# Substitutions in an antibody Fv against a Soonwooa T9SS sorting domain protein

The target is the T9SS type A sorting domain-containing protein from Soonwooa sp.

Target sequence: MVASNGVKASKLTVNVYPNLVIDDINIDLRTSKDGVAKIELYSLDGKLLKYENENLSNGINHIKVVFAQAAKGTKNLILVINTPEGNRISKKLVIK

Starting Fv, numbered sequentially along each chain: VH: EVQLVESGGGLVQPGGSLRLSCAASGFTISTHRIHWVRQAPGKGLEWIGEIYAYVGGTNVHEKFKDRFTISVDKAKNSAYLQMNSLRAEDTAVYYCTREELRRGGIFTLSVWGQGTLVTVSS VL: DIQLTQSPSSLSASVGDRVTITCRASESVSYDDLNYLQWYQQKPGKAPKLLIYAASNLQSGVPSRFSGSGSGTDFTLTISSLQPEDFATYYCQQNLFPTTFGQGTKLEIK

The predicted pose of the binder on its target:
Amino acid sequence: MVASNGVKASKLTVNVYPNLVIDDINIDLRTSKDGVAKIELYSLDGKLLKYENENLSNGINHIKVVFAQAAKGTKNLILVINTPEGNRISKKLVIK
Amino acid sequence: EVQLVESGGGLVQPGGSLRLSCAASGFTISTHRIHWVRQAPGKGLEWIGEIYAYVGGTNVHEKFKDRFTISVDKAKNSAYLQMNSLRAEDTAVYYCTREELRRGGIFTLSVWGQGTLVTVSS
Amino acid sequence: DIQLTQSPSSLSASVGDRVTITCRASESVSYDDLNYLQWYQQKPGKAPKLLIYAASNLQSGVPSRFSGSGSGTDFTLTISSLQPEDFATYYCQQNLFPTTFGQGTKLEIK
């Protein structure tokens, strides 16, 4: 029997590494359907620095984002992952 | 100095069409997500959809997808809501609003226009 | 869609009262320790105004008598000492996809 019909555990899993970034950002992303993910990188004041589109498959996906030139001179960023399902997940990044 | 101004509301017959405008000043409209939100008289807020022209993307709620279209004209620094096949239940004040990113990574609807009234009546 | 249900739908209170409004989501709006839930105030004839973002963060320029708390599916907006200018309708909003709003709570001052 389902213990709680009003609250469901999300199957959306996003892991972003490394925590201290030099050149690349790695994203492990589980999706529930095929589609395009839109990966955005923002400064803390809300300026879009870089974006990429990634074609993903249902299941586990591994994405590498090369950001060095777009993020040059910035120590803190917001990574925004727009999933094929339509969700938008934010992660803070620290750049070395 | 950042502003949004809606226009184009008015009286329209059922089955008719209307295009609402959202003119931006103080920022470049295509570089932010713009949302349309409506409010029927005496009722709550209802999200219609969003557009983010810079990275390409329009999302219109499934409820409206077959009748409403959102677009941006960069030259006029404006967003538009095209409404077709209008019904009495589409009578509402229509707002455009701009997303803003907060330091924690949450986007908020912080800049709103004044709204424009659309009345659908025989 | 994630449905947001506010309680109460309306209430009357006196200046100086502590007021609590709840917002319950049909699914969790928390992900990775971030709450995708905001509170807005709307006065008659005006556009909504952001009060609280990410469940508990006070927007700049909003009086400190406003506060928010909660996570997952249950959230609360509190006004610690009600003022005459707080007469308004209050909405919660979640922005996991697609964005939805609560039905609103109309607050009347006695």

All structures and binding effects described here are computed predictions, not measurements.

## Heavy chain: R to W at position 33

As far as predicted binding goes, R to W at heavy position 33 is highly detrimental. In the parent sequence, the best design so far, this CDR-H1 arginine hydrogen-bonds to target N82 and rests against target R88 despite their shared charge. The mutant cannot be placed reliably on the target, so a poor fit for the bulky ring is only a guess.

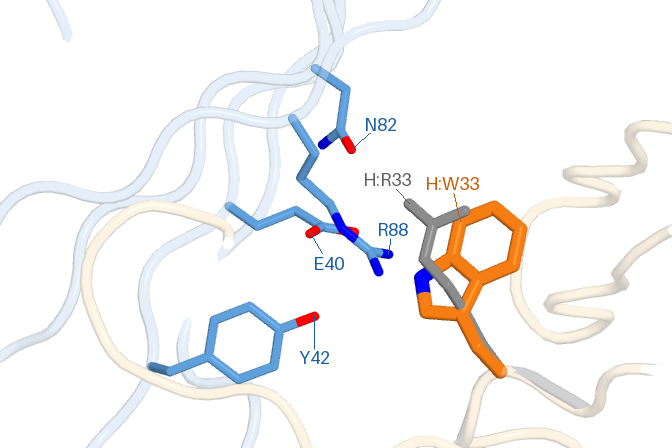
Heavy R33 (gray) to W (orange), overlaid on the parent pose, with target E40, Y42, N82 and R88 in blue. Dashes in these pictures mark polar contacts in a single prediction; only those that persist from model to model count as bonds in the text.

## Light chain: Y to D at position 31

Predicted binding strength for Y to D at light position 31 is lower than for the parent sequence. The CDR-L1 tyrosine lies against target L12, V14 and I89 and hydrogen-bonds to the backbone of the first two. Aspartate keeps only the packing with L12, the pose shifts, and light D32 loses its salt bridge to target K91. A short, charged side chain seems ill suited to this hydrophobic patch.

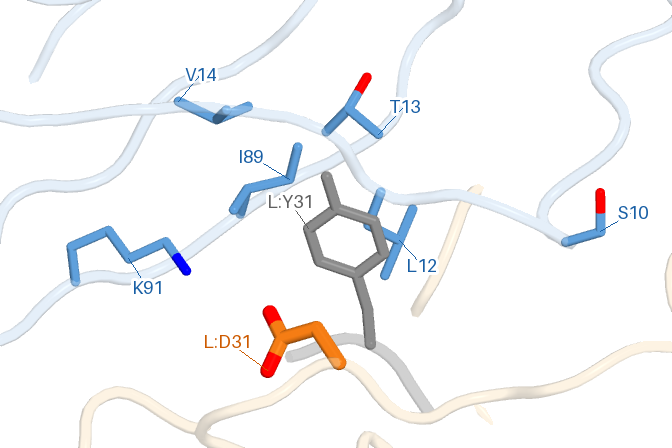
Light Y31 to D, with target L12, V14, I89 and K91.

## Heavy chain: R to Y at position 33

With R to Y at heavy position 33, the binder is predicted to underperform the parent sequence by a wide margin. As with tryptophan, no dependable pose emerges. An aromatic ring apparently cannot stand in for arginine beside target N82 and R88.

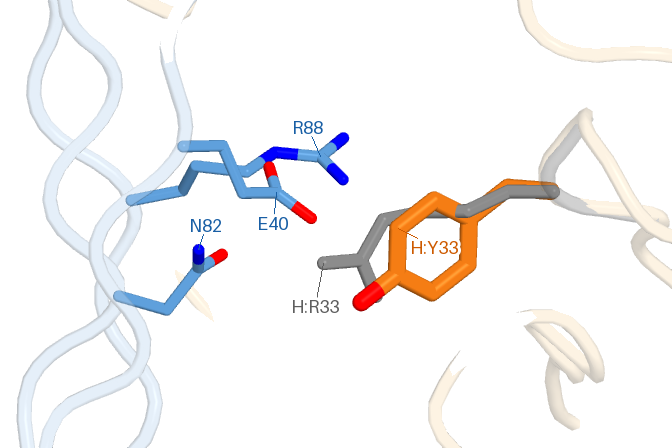
Heavy R33 to Y, overlaid on the parent pose, with target E40, N82 and R88.

## Light chain: E to N at position 27

Against the parent sequence, E to N at light position 27 is computed to be weaker. Neither residue makes a lasting target contact from this CDR-L1 site. The backbone hydrogen bond from heavy G56 to target K38 disappears, but nothing local explains the result.

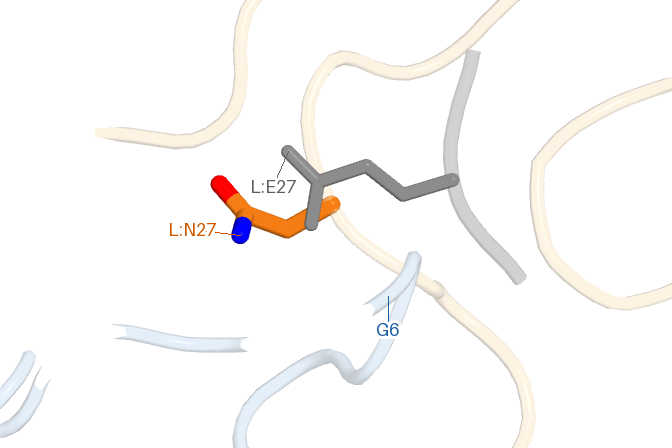
Light E27 to N, with target G6.

## Light chain: F to N at position 97

F to N at light position 97 is a probable improvement in modelled binding. The CDR-L3 phenylalanine sits against target G86 and makes a backbone hydrogen bond to target N87, whereas asparagine only grazes them. Next door, light L96 gains a backbone-to-backbone hydrogen bond with target R88, while heavy G56 loses its bond to target K38. The smaller residue may let the loop pair better with the target strand. This mutant becomes the parent sequence.

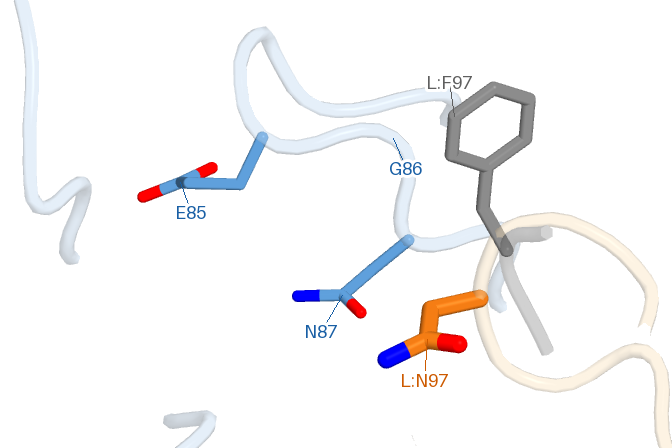
Light F97 to N, with target E85, G86 and N87.

## Light chain: Y to W at position 36

For binding the target, Y to W at light position 36 is predicted to be very detrimental. The CDR-L1 tyrosine touches target I89 and hydrogen-bonds to the backbone of target S90. Tryptophan leans on target R88 and S90 without that bond. Light Y31 also loses its bond to target V14, and heavy Y52 its contact with target K38. A new salt bridge from heavy E50 to target R88 does not compensate, which suggests that the tyrosine's hydroxyl and size both matter.

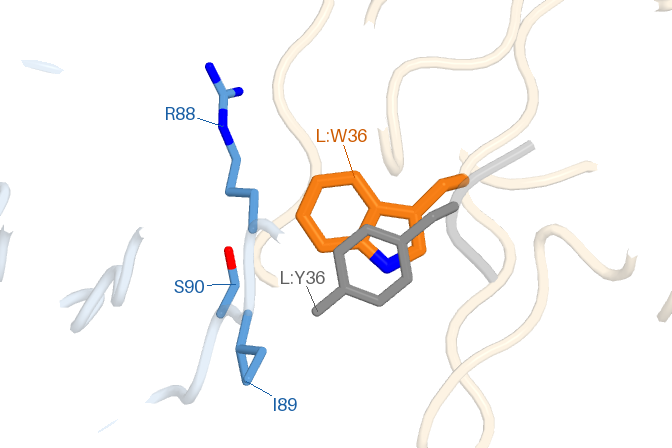
Light Y36 to W, with target R88, I89 and S90.

## Heavy chain: V to E at position 55

Computed binding strength for V to E at heavy position 55 seems level with the parent sequence. Glutamate keeps this CDR-H2 residue's contact with target Y51 and adds packing and a salt bridge with target K38. Heavy Y54 also reaches target Y51. The cost of drawing two charges partly out of water may cancel the gain, and valine stays.

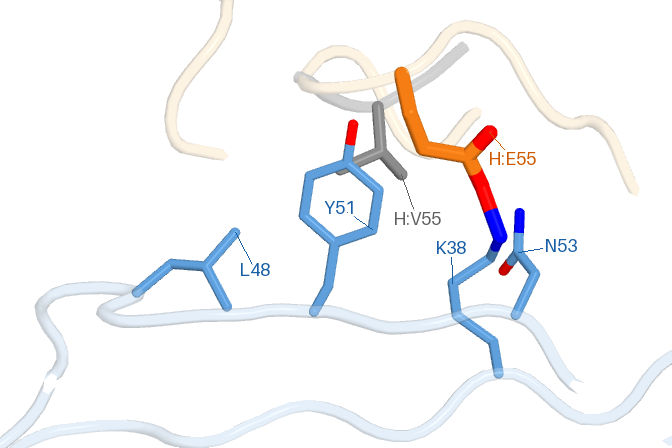
Heavy V55 to E, with target K38 and Y51.

## Heavy chain: G to N at position 105

The mutant with G to N at heavy position 105 is expected to underperform the parent sequence. This CDR-H3 position keeps its backbone hydrogen bond to target S90 and now meets target I78, so the contacts do not explain the drop. The loop may need a backbone shape that glycine adopts more easily.

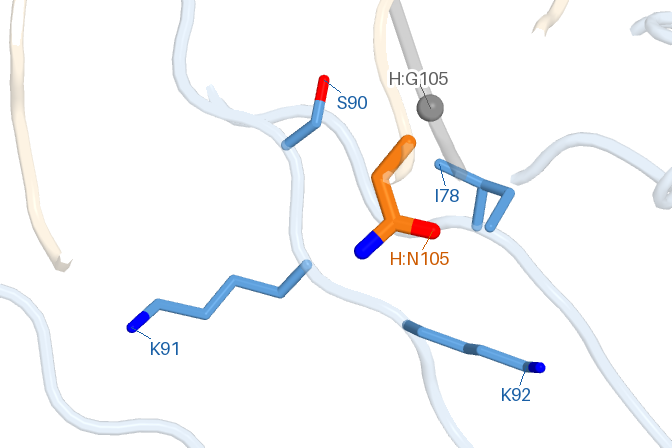
Heavy G105 to N, with target I78 and S90.

## Heavy chain: R to E at position 33

Compared with the parent sequence, R to E at heavy position 33 is predicted to be far weaker. In the current parent sequence, arginine forms a salt bridge with target E40 alongside its contacts with target N82 and R88. Glutamate pairs with R88, but it sits near the negative E40 and loses the bond to N82, and the pose moves. Relieving one repulsion appears to create a costlier one.

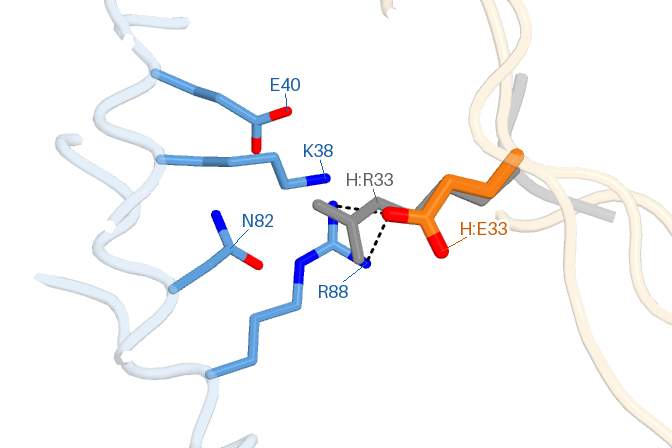
Heavy R33 to E, with target E40, N82 and R88.

## Heavy chain: E to R at position 99

E to R at heavy position 99 is a probable impairment of modelled binding, and a large one. The CDR-H3 glutamate forms a salt bridge with target R88, and the mutant has no trustworthy pose. The likely reason is that reversing the charge turns attraction into repulsion, with heavy R33 already placing a positive charge nearby.

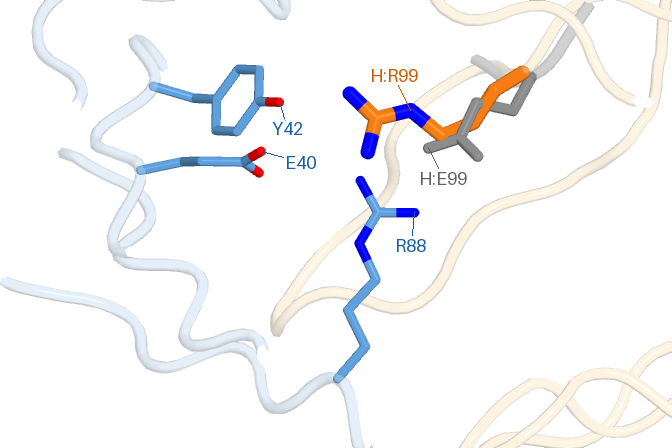
Heavy E99 to R, overlaid on the parent pose, with target E40, Y42 and R88.

## Heavy chain: F to Y at position 107

In terms of predicted binding, F to Y at heavy position 107 is detrimental. The CDR-H3 phenylalanine nestles against target Y42, V80 and R88. Tyrosine hydrogen-bonds to Y42 and R88 but gives up the packing with Y42. Heavy Y52 trades its contact with target K38 for a bond to target Y42, and heavy L101 leaves target G46. Close nonpolar packing seems worth more here than extra hydrogen bonds.

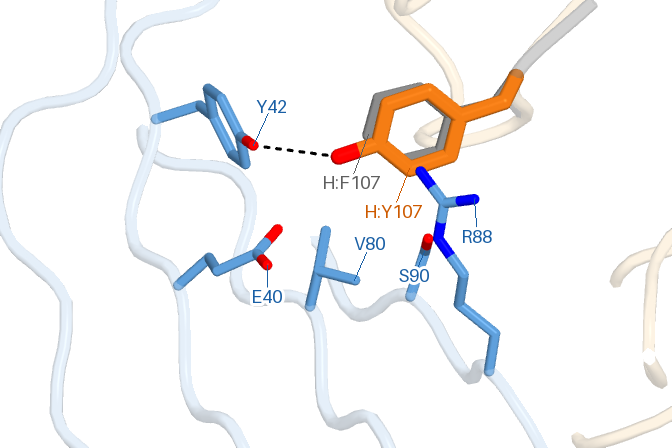
Heavy F107 to Y, with target Y42, V80 and R88.

## Light chain: L to A at position 34

Modelled binding strength for L to A at light position 34 falls below that of the parent sequence. The CDR-L1 leucine only brushes target S90, and alanine has no stable contact. So small a loss hardly explains the result, though leucine might support the loop carrying light Y31, D32 and Y36.

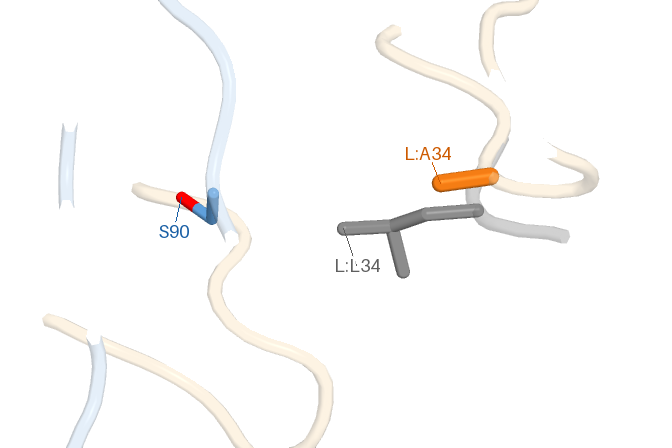
Light L34 to A, with target S90.

## Light chain: L to S at position 34

With L to S at light position 34, the binder underperforms the parent sequence in the prediction. Serine also loses the faint contact with target S90. A small polar residue and a small nonpolar one both fall short, which fits a structural role for leucine's bulk.

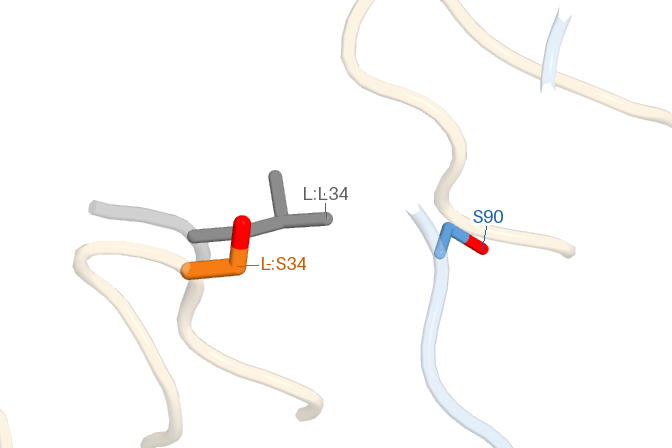
Light L34 to S, with target S90.

## Heavy chain: L to P at position 101

Set against the parent sequence, L to P at heavy position 101 is computed to be about equivalent. The CDR-H3 leucine contacts target Y42 and G46, while proline contacts target D45, G46 and I78. Hydrogen bonds appear from heavy T31 and light N97 to the backbones of target L48 and E85, respectively. Heavy F107 reaches target I78, and heavy Y52 leaves target K38. These changes appear to balance out, and leucine is retained.

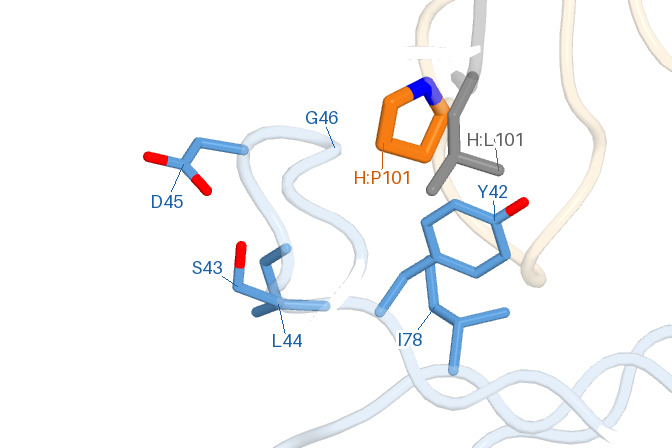
Heavy L101 to P, with target Y42, D45, G46 and I78.

## Heavy chain: G to T at position 104

G to T at heavy position 104 is a probable improvement in computed binding. Glycine skims target I78, and threonine makes equally faint contact with target K92. The clearer change is at neighboring heavy R103, which gains a backbone hydrogen bond to target K92. The branched threonine may steady CDR-H3 in a shape that allows this bond. The substitution is carried forward into the parent sequence.

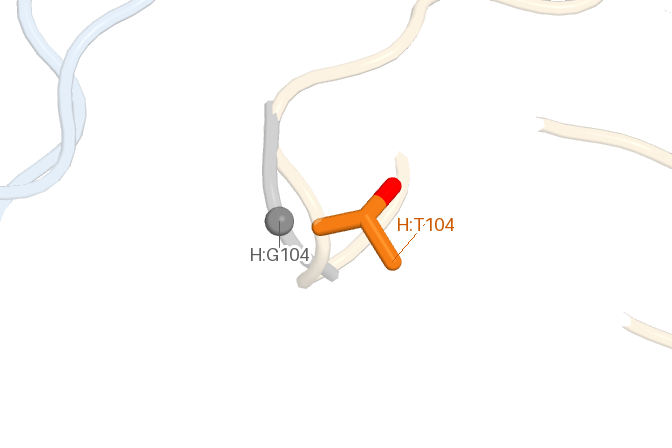
Heavy G104 to T, with no target residue near enough to draw.

## Heavy chain: Y to I at position 54

As far as binding the target goes, Y to I at heavy position 54 is predicted to be neutral. The CDR-H2 tyrosine lies against target L48 and Y51. Isoleucine instead makes a backbone hydrogen bond to target Y51, and heavy Y52 gains contact with target E40. The ring seems replaceable, but the parent sequence is unchanged.

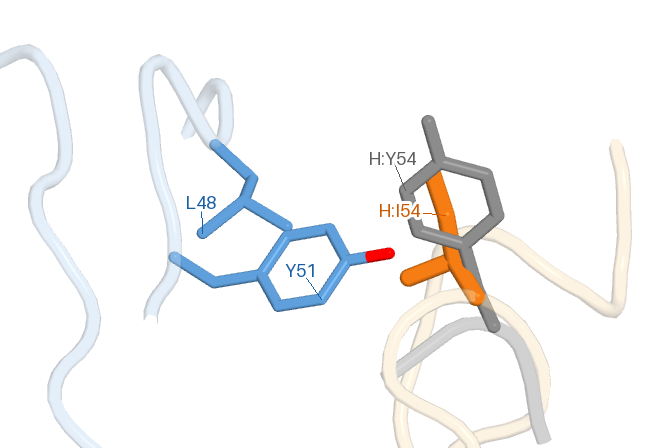
Heavy Y54 to I, with target L48 and Y51.

## Heavy chain: R to E at position 102

The mutant with R to E at heavy position 102 is expected to perform like the parent sequence. Either residue has only glancing contact with target I78, and neither forms a salt bridge to the target. That probably explains why this CDR-H3 position tolerates a charge reversal. Arginine stays.

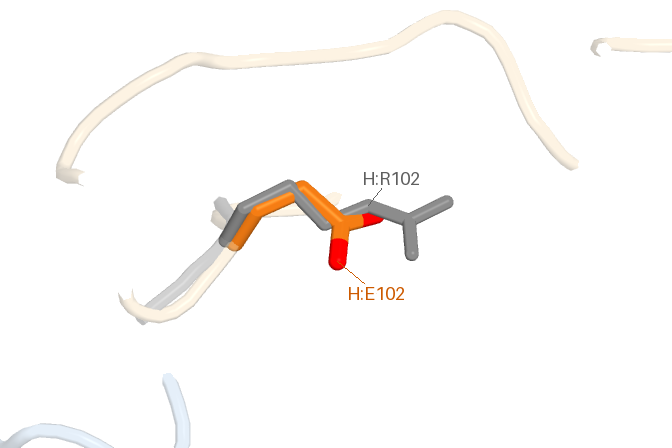
Heavy R102 to E, with no target residue near enough to draw.

## Heavy chain: G to Y at position 105

Relative to the parent sequence, G to Y at heavy position 105 is predicted to be weaker. Tyrosine keeps the backbone bond to target S90 and adds packing with target I78 and K92, while light N97 gains a hydrogen bond to target N87. However, heavy R103 loses its bond to target K92. Since asparagine also does worse here despite added contact, the simplest inference is that the loop needs glycine's small size or flexibility.

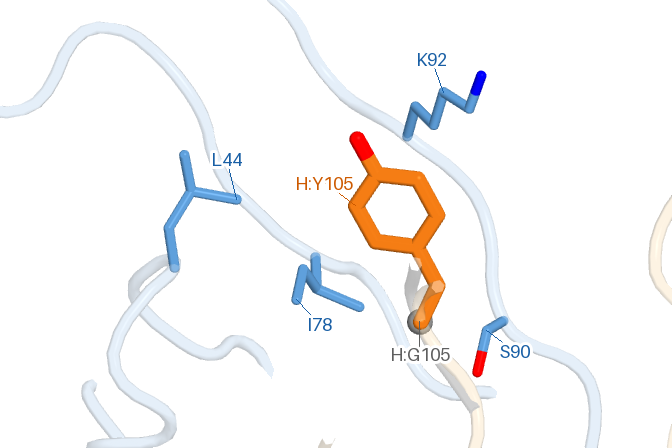
Heavy G105 to Y, with target I78, S90 and K92.

## The final design

The best design carries F to N at light position 97 and G to T at heavy position 104. It is predicted to bind far better than the starting Fv, and its interface is modelled with confidence.

Final sequence: VH: EVQLVESGGGLVQPGGSLRLSCAASGFTISTHRIHWVRQAPGKGLEWIGEIYAYVGGTNVHEKFKDRFTISVDKAKNSAYLQMNSLRAEDTAVYYCTREELRRTGIFTLSVWGQGTLVTVSS VL: DIQLTQSPSSLSASVGDRVTITCRASESVSYDDLNYLQWYQQKPGKAPKLLIYAASNLQSGVPSRFSGSGSGTDFTLTISSLQPEDFATYYCQQNLNPTTFGQGTKLEIK

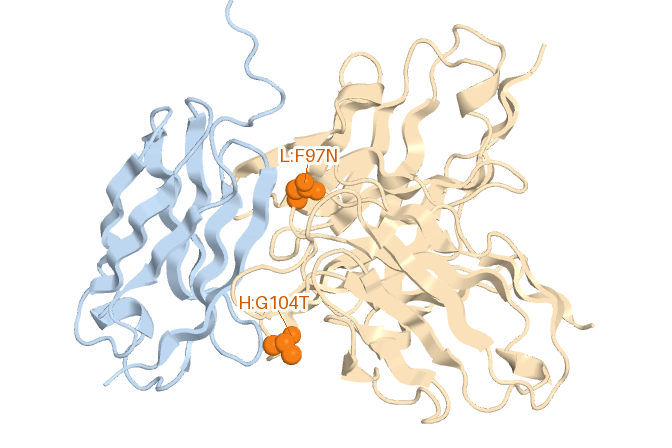
The final complex, with the target in pale blue, the binder in pale orange and the side chains that differ from the start as orange spheres.

## What this target wants from a binder

The predictions favor a specific arrangement around target R88. A glutamate at heavy 99 pairs with it, an arginine at heavy 33 bonds to nearby target E40 and N82, and a phenylalanine at heavy 107 packs against it and target Y42 and V80. On the light chain they favor tyrosines at 31 and 36, which combine hydrophobic contact with hydrogen bonds to the target backbone, while light D32 pairs with target K91.

The predictions also favor asparagine at light 97 and threonine at heavy 104. Each makes little contact itself but comes with a new backbone hydrogen bond from its neighbor to a target strand. Glycine at heavy 105, leucine at light 34 and glutamate at light 27 are worth keeping, although contacts do not fully explain why. Heavy 54, 55, 101 and 102 each tolerate the one substitution tried.

The changes to avoid, on these predictions, are charge reversal at heavy 33 or 99, aromatic rings at heavy 33, tryptophan at light 36, aspartate at light 31, small residues at light 34, a hydroxyl on the ring at heavy 107 and added bulk at heavy 105.